# Tuning a minibinder against a Rhodopirellula sialidase domain-containing protein

The target was a sialidase domain-containing protein from Rhodopirellula.

Target sequence: MTYPDNRLQILCRSQEKRIVESWSKDGGKTWSTLTATDLPNPNSGTDAVTLQDGRQVLIYNHSEGMVRRKDAPDLKPRRILNLAISSDGKTWKPVLTLENETGPHPKDADRRRHFGEYSYPAIIQTSDGMLNMVYTYNREGVKHAIVDPSKL

Starting minibinder: MSLRERLRRAAEEAKRIVESEFGNVRAKVFIDPDIGLVVLRIIYPEDFDLSKIIFRFASEGTKVIPIGPPRRRRGSREREVDAIVFNNRVFQ

Backbone model:
Amino acid sequence: MTYPDNRLQILCRSQEKRIVESWSKDGGKTWSTLTATDLPNPNSGTDAVTLQDGRQVLIYNHSEGMVRRKDAPDLKPRRILNLAISSDGKTWKPVLTLENETGPHPKDADRRRHFGEYSYPAIIQTSDGMLNMVYTYNREGVKHAIVDPSKL
Amino acid sequence: MSLRERLRRAAEEAKRIVESEFGNVRAKVFIDPDIGLVVLRIIYPEDFDLSKIIFRFASEGTKVIPIGPPRRRRGSREREVDAIVFNNRVFQ
């Protein structure tokens, strides 16, 4: 993501239960030590875009990982797919839930293995001003979502 | 044209650019048979700075998004990384 004054930001997946970030102040020549953000991450891919209006949008799994439950099926690590927004790249507000699978897992072993998994998100703002996203679901296919960023 | 075919065209265009503009870099386009995800596999020397490819495409508004870590190719000093290719034209 790009910012004023030749600042760049990258956001990365991690095994630390948080999305991690690095900043460049010299147009990508040098980068800061990776540090944790306040956003959860189940070690899954993310993507982000700087909007035409200067805000930043991130698509990510809003989860720290698998949640084991007594007397109920476990919650899958990539069960929730969110958009979060920022104006400065430092404060992130979740603004839209694209997917949220919290229901009982299917008892079929093959379906249960991949059920509630939303992965490999990509996001871009198209010339018409809309956000266009793609991501995989349940390892069964690819979804396409369109969002009007003026409503975020 | 389907979303998959538009993504495939974007990946094939990226393959042509990569192979014409970067010496010692090769690419392959394939579709994951289970998910239907279009993948650009980039094969490059271990001392090649992959960010040069990412920045090259970003300058024209094309994202090359890695979907896994780079891997060392068996019996070689080359690495490979799988990525998706994403741009405005996919949705035109």
């Amino acid at each position: 993501m790009t910012y004023p004054d030749n600042r760049l930001q990258i956001l990365c997946r991690s095994q630390e239960k948080r999305i991690v970030e690095s900043w460049s102040k010299d147009g990508g020549k040098t980068w800061s030590t990776l540090t944790a953000t306040d956003l959860p991450n189940p070690n899954s891919g993310t993507d982000a875009v700087t909007l035409q209006d200067g805000r930043q949008v991130l698509i990510y799994n809003h989860s720290e990982g698998m949640v084991r439950r007594k007397d109920a099926p476990d919650l899958k690590p990539r069960r929730i797919l969110n958009l979060a927004i920022s104006s400065d790249g430092k404060t992130w507000k979740p603004v839209l839930t694209l997917e949220n699978e919290t229901g009982p897992h299917p008892k079929d072993a093959d379906r249960r293995r991949h059920f509630g998994e939303y992965s490999y998100p990509a996001i871009i703002q198209t010339s018409d001003g809309m956000l266009n996203m793609v991501y995989t679901y349940n390892r069964e296919g690819v979804k396409h979502a369109i969002v009007d960023p003026s409503k975020l | 044209m389907s979303l998959r075919e538009r993504l495939r065209r974007a990946a094939e265009e990226a393959k042509r650019i990569v192979e014409s503009e970067f010496g010692n870099v090769r690419a392959k386009v394939f579709i994951d048979p289970d998910i239907g995800l279009v993948v650009l596999r980039i094969i490059y020397p271990e001392d090649f700075d992959l960010s040069k490819i990412i920045f090259r495409f970003a300058s024209e508004g094309t994202k090359v998004i890695p979907i896994g870590p780079p891997r060392r190719r068996r019996g070689s000093r080359e690495r490979e990384v799988d990525a998706i290719v994403f741009n405005n034209r996919v949705f035109q």

Every structure and binding outcome described here came from computational prediction, not measurement.

## Design 1: K63D and F86Y

Let's talk about K63D and F86Y. Together they hurt predicted binding badly. In the starting binder, Lys63 formed a salt bridge with target Asp47 and hydrogen bonds to the backbone of target Ala48 and Ile123, while Phe86 covered a hydrophobic patch. The variant had no reliable pose. Placing aspartate near target Asp47 may have caused repulsion, but neither substitution was tested alone.

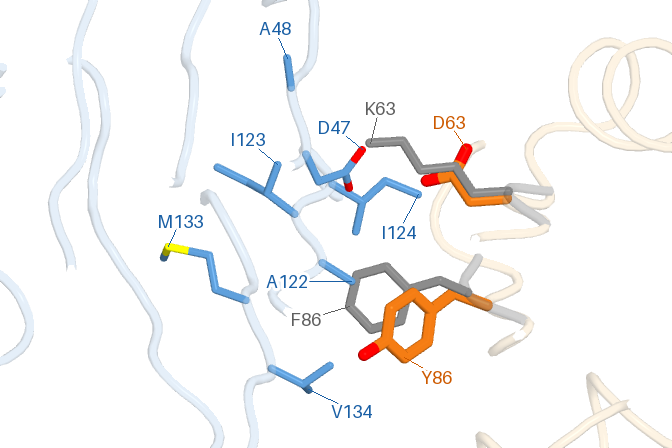
K63D and F86Y laid onto the earlier pose, with old side chains gray, new ones orange, and target residues including Asp47, Ala122 and Ile124 blue. Dashes in these pictures mark polar contacts in a single prediction; the description keeps to bonds found in a majority of the models.

## Design 2: K63F and I65V

K63F with I65V, compared with the running best, was predicted to reduce affinity. Both positions lay on the binder's third strand, where Ile65 had rested against target Ala122. The variant could not be placed confidently. Phenylalanine cannot supply lysine's salt bridge or side-chain hydrogen bonds, which plausibly contributed.

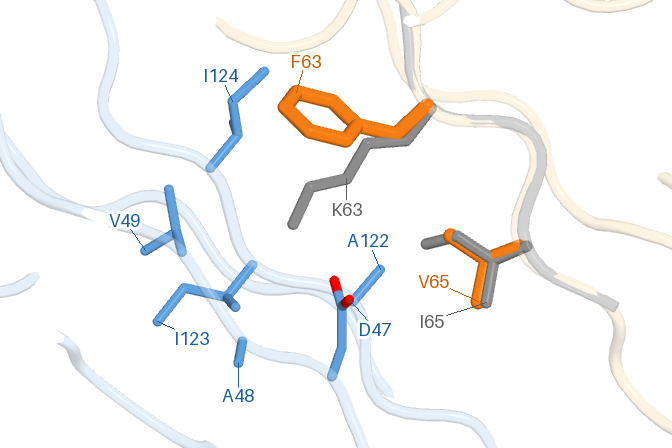
K63F and I65V overlaid on the earlier pose near target Asp47, Ala48, Ala122 and Ile123.

## Design 3: I65V and F91H

After I65V and F91H, the predicted affinity was far lower. The binder's loop residue Phe91 had nestled among target Ile124, Thr126, Asn132, Val134 and His144. The more polar histidine may have suited that site poorly, though an uncertain pose and the accompanying valine left the cause open.

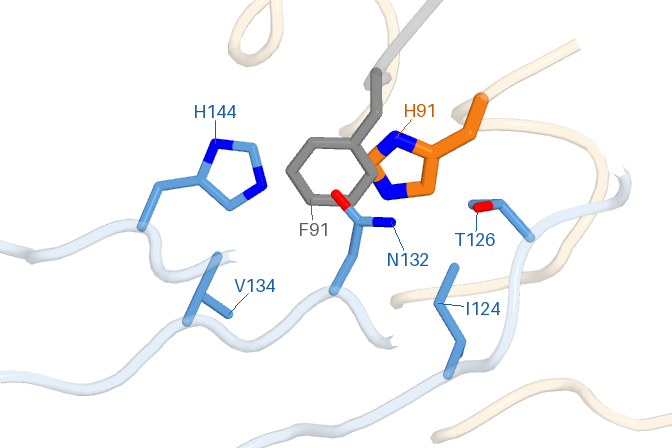
F91H among target Ile124, Thr126, Asn132, Val134 and His144.

## Design 4: S51L and N88E

The affinity prediction for S51L and N88E was an improvement over the running best. Binder Asn88 had touched only target Thr126. Glu88 also reached target Ser127 and hydrogen-bonded to its backbone and side chain, a natural role for a longer residue with two acceptor oxygens. Position 51, in the binder's second helix, made no consistent contact before or after, so glutamate was the likelier contributor. Both substitutions were carried forward.

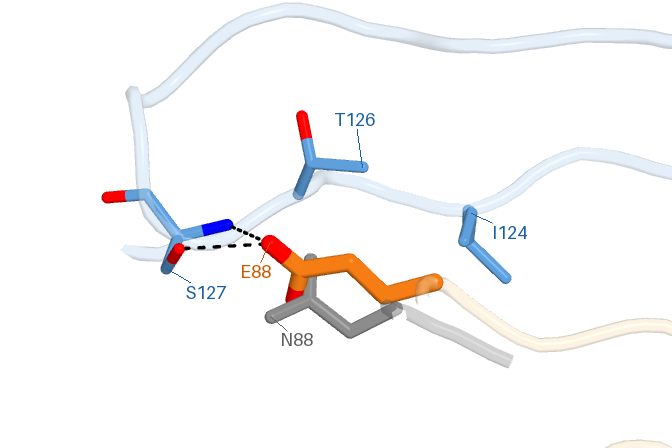
N88E beside target Ile124, Thr126 and Ser127.

## Design 5: L3Y and F86Y

Consider L3Y and F86Y, which hurt predicted binding. In the binder's first helix, Tyr3 kept leucine's contacts with target Val134 and Val142 but lost His144. On the fourth strand, Tyr86 retained only target Ala122 from phenylalanine's broad footprint. New contacts elsewhere, including binder Leu51 and Phe55 against target Trp31, apparently did not compensate.

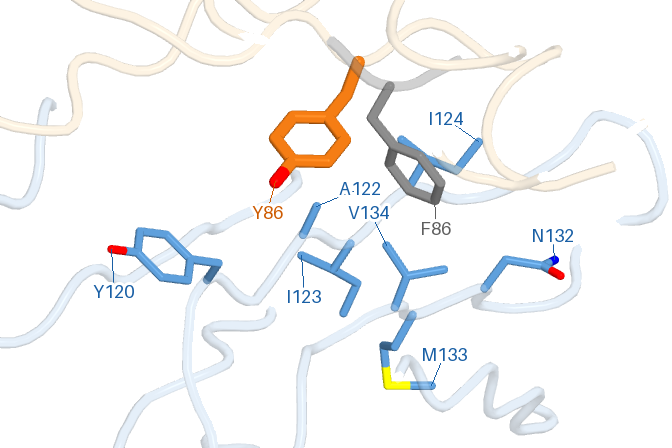
F86Y with target residues including Ala122, Ile124, Met133 and Val134.

## Design 6: F91Q

F91Q, compared with the running best, was predicted to weaken binding. Binder Gln91 hydrogen-bonded to target Asn132 and touched Thr126, but gave up the ring's contacts with target Val134 and His144. This suggested that nonpolar packing was worth more here than an added hydrogen bond.

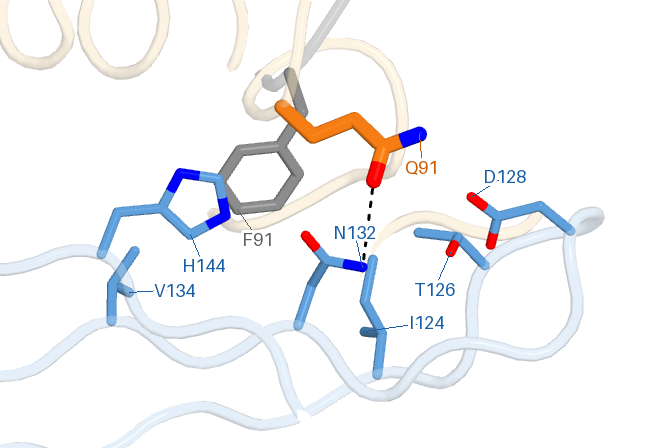
F91Q near target Thr126, Asn132, Val134 and His144.

## Design 7: F86L and E88I

After F86L and E88I, the computed affinity was lower. Binder Leu86 still met target Ala122, Ile123 and Ile124, but no longer Asn132, Met133 or Val134. Binder Ile88 lay against target Ile124 and Thr126 and lost glutamate's hydrogen bonds to Ser127. Either change could have mattered.

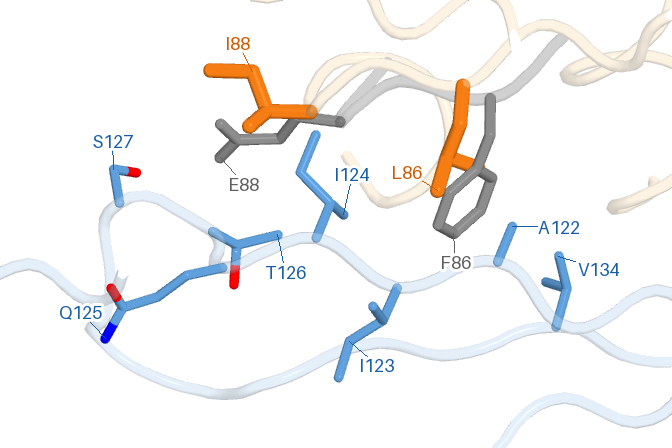
F86L and E88I alongside target Ala122, Ile124, Thr126 and Ser127.

## Design 8: F86R

For F86R, the affinity prediction was a steep decline from the running best. No dependable pose emerged. Binder Phe86 had faced mostly nonpolar target residues, including Ala122, Ile124 and Val134, so arginine would probably have had to bury its charge without a partner.

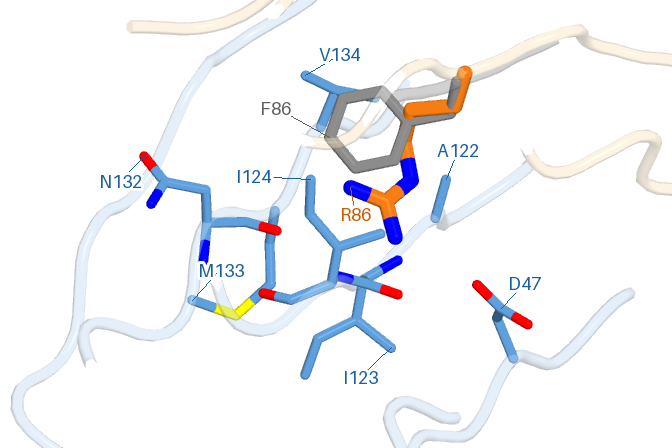
F86R superimposed on the earlier pose near target Asp47, Ala122, Ile124 and Val134.

## Design 9: F55Y and I65V

Let's turn to F55Y and I65V. They hurt predicted binding. Where binder Ile65 had packed against target Ala122, the shorter valine only grazed Asp47, Pro121 and Ala122. Binder Phe55 had lacked a stable contact, and tyrosine merely brushed target Leu8 and Trp31. Looser packing at 65 would fit all three designs containing I65V, although none isolated it.

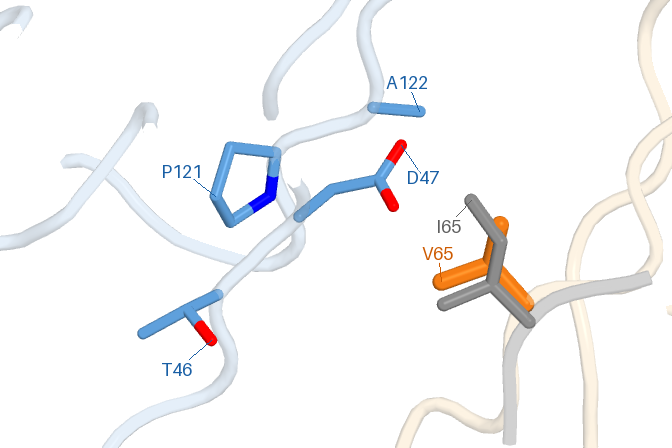
I65V next to target Thr46, Asp47, Pro121 and Ala122.

## Design 10: F86V

F86V, compared with the running best, was predicted to enhance affinity. Binder Val86 kept only target Ala122 from phenylalanine's contacts, while binder Phe91 gained target Met133. The contacts did not readily explain the gain. One possibility is that valine, a branched residue well suited to strands, supported the local structure while remaining nonpolar. F86V joined the running best.

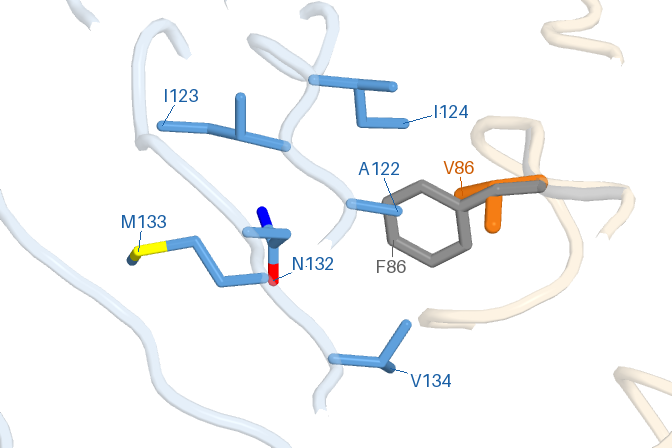
F86V with target Ala122, Ile123, Ile124, Asn132, Met133 and Val134.

## Design 11: E88L

After E88L, the expected affinity was far lower, and the binder's placement became uncertain. Leucine's side chain cannot make the hydrogen bonds that binder Glu88 had formed with target Ser127. Because this substitution came alone, it supported the inference that those polar contacts helped anchor the loop.

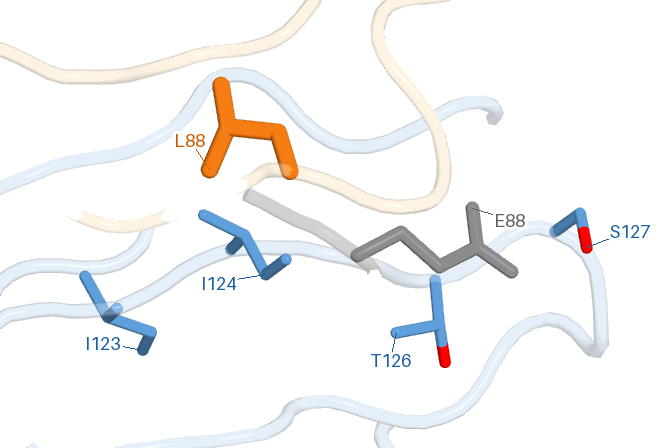
E88L laid onto the earlier pose beside target Ile124, Thr126 and Ser127.

## Design 12: L37Q

The affinity prediction for L37Q showed no real departure from the running best. On the binder's second strand, Leu37 had leaned on target Tyr120 and Thr136. Glutamine instead hydrogen-bonded to the Tyr120 backbone and to Thr136, and touched target Val142. Polar contacts seemed to replace packing at roughly equal value, and leucine was retained.

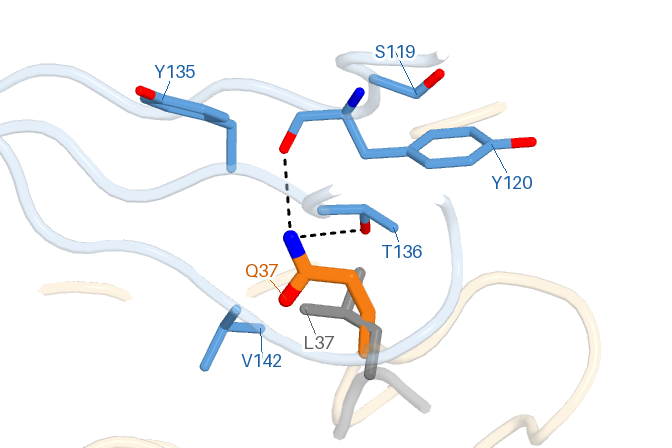
L37Q near target Tyr120, Thr136 and Val142.

## Design 13: I35L and I65H

Let's talk about I35L and I65H. They helped predicted binding. In the running best, the binder's loop residue Ile35 had contacted only target Tyr120. Leu35 added target Thr136 and Arg139, plus a hydrogen bond from its backbone to that of Gly141.

Binder His65 kept isoleucine's contact with target Ala122, packed against and hydrogen-bonded to Asp47, and bonded to the backbone of Thr46 and Pro121. Its ring, able both to pack and to form hydrogen bonds, appeared to suit this partly polar site. Binder Phe55 and Ile84 also picked up target Leu8 and Tyr120, respectively. The credit could not be divided, and both substitutions were carried forward.

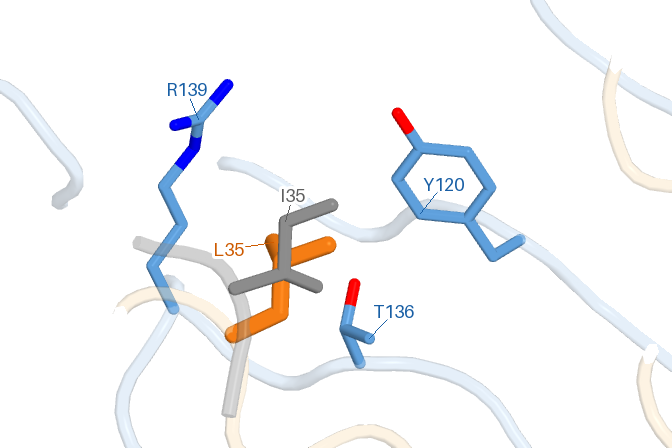
I35L beside target Tyr120, Thr136 and Arg139.

## Design 14: R9E and G36S

R9E with G36S, compared with the running best, was predicted to roughly preserve affinity. Binder position 9 had no lasting target contact with either charge. Binder Gly36 had skimmed target Val142, whereas Ser36 hydrogen-bonded to the backbone of target Arg139. However, the bond between binder Leu35 and target Gly141 disappeared, perhaps cancelling the gain. Neither substitution was kept.

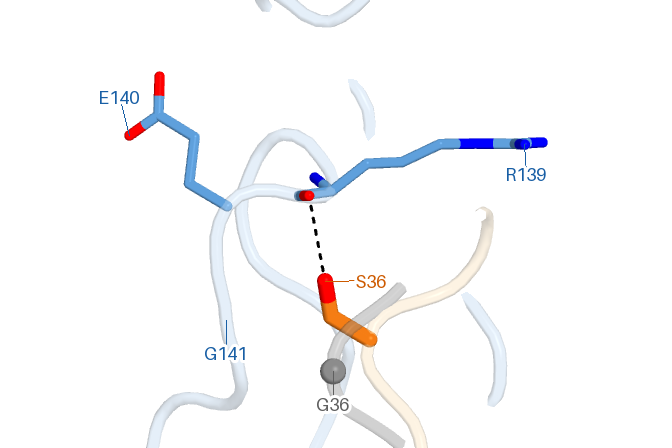
G36S near target Arg139, Glu140 and Gly141.

## Design 15: G36S and D49S

After G36S and D49S, the modelled affinity was about the same. Binder Ser36 bonded to the backbone of target Arg139 and rested against Gly141, while binder Leu35 again lost its backbone hydrogen bond. Loop position 49 of the binder did not consistently engage the target as either residue. The running best was unchanged.

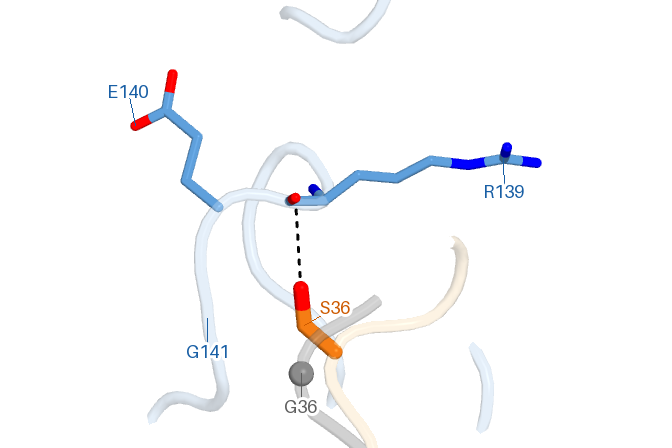
G36S alongside target Arg139, Glu140 and Gly141.

## Design 16: S20R and D34R

For S20R and D34R, predicted affinity stayed about level with the running best. Binder position 20 made no sustained contact before or after. Binder Asp34 had only just reached target Arg139, and Arg34 put another positive charge close to it. The bond from binder Leu35 to target Gly141 was also lost. These contacts did not explain the lack of a penalty, and the pair was not adopted.

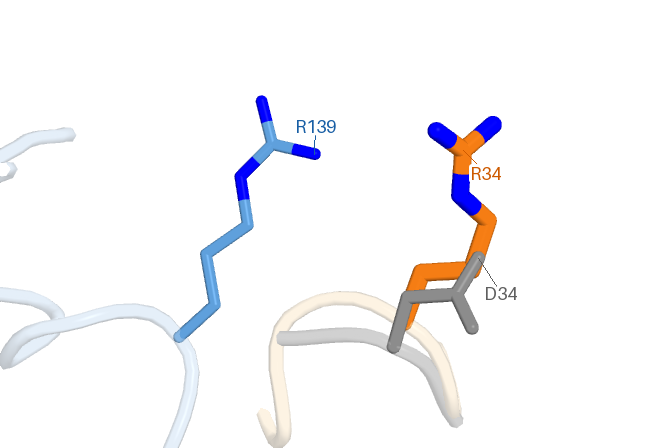
D34R next to target Arg139.

## Design 17: G36S

Consider G36S on its own. It left predicted binding essentially unchanged. Binder Ser36 contacted target Gly141, this time without bonding to Arg139. As in the other designs with this serine, binder Leu35 lost its backbone hydrogen bond and binder Ile84 switched from target Tyr120 to Ala122. The exchange appeared even, and glycine stayed.

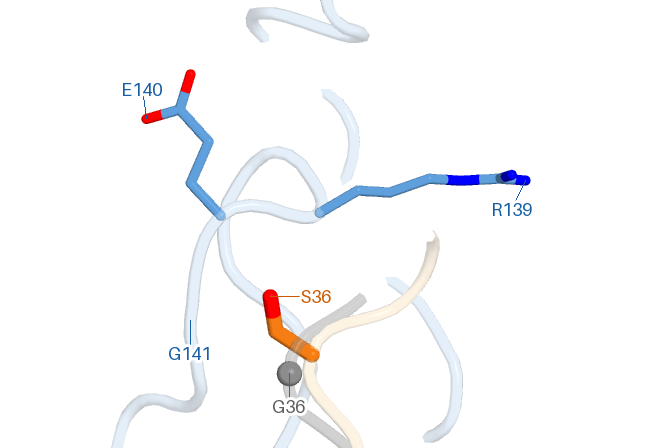
G36S with target Arg139, Glu140 and Gly141.

## Design 18: L37I and E88Y

L37I with E88Y, compared with the running best, was predicted to reduce affinity sharply. Without a trustworthy pose, it was unclear whether binder Ile37 could keep leucine's contacts with target Tyr120 and Thr136. Replacing the carboxylate beside target Ser127 with a bulky ring was a plausible cause, consistent with E88L, though L37I may have contributed.

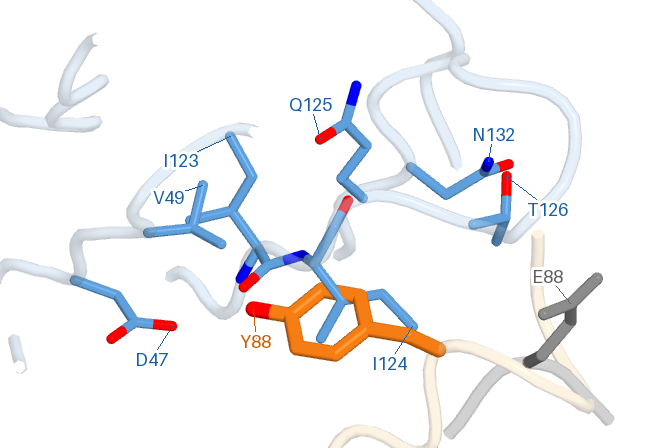
E88Y overlaid on the earlier pose near target Ile124, Gln125, Thr126 and Asn132.

## The best design and what the target wants

The best design carried I35L, S51L, I65H, F86V and N88E, and its predicted binding was far better than that of the start.

Its sequence: MSLRERLRRAAEEAKRIVESEFGNVRAKVFIDPDLGLVVLRIIYPEDFDLLKIIFRFASEGTKVHPIGPPRRRRGSREREVDAIVVNERVFQ

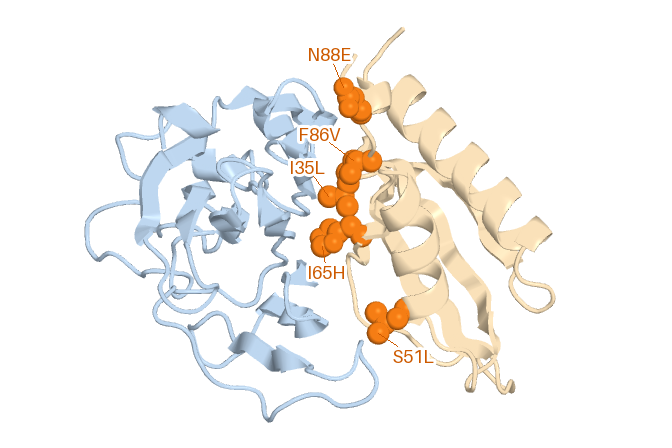
The whole complex, with the target pale blue, the binder pale orange and side chains that differ from the start as orange spheres.

The predictions favored polar anchors around a nonpolar center. Binder Glu88 hydrogen-bonded to target Ser127, and binder Lys63 and His65 engaged target Asp47 and nearby backbone groups. That pointed to an acceptor at 88, a positive charge at 63 and a hydrogen-bonding ring at 65, although the last two positions were changed only in paired substitutions.

For packing, the predictions preferred a compact valine at binder position 86, against target Ala122, and phenylalanine at 91, against the surface around target Val134 and His144. Binder Leu35, Leu37, Ile67 and Ile84 gathered around target Tyr120, while binder Leu3 covered target Val134, Val142 and His144. The binder also tolerated glutamine at 37 and serine at 36.

The clearest things to avoid, according to the predictions, were arginine at 86, leucine at 88 and glutamine at 91. Designs that replaced Lys63, shortened 65 to valine, or put tyrosine at 86, histidine at 91 or other hydrophobic residues at 88 also fared worse, though always alongside a second substitution.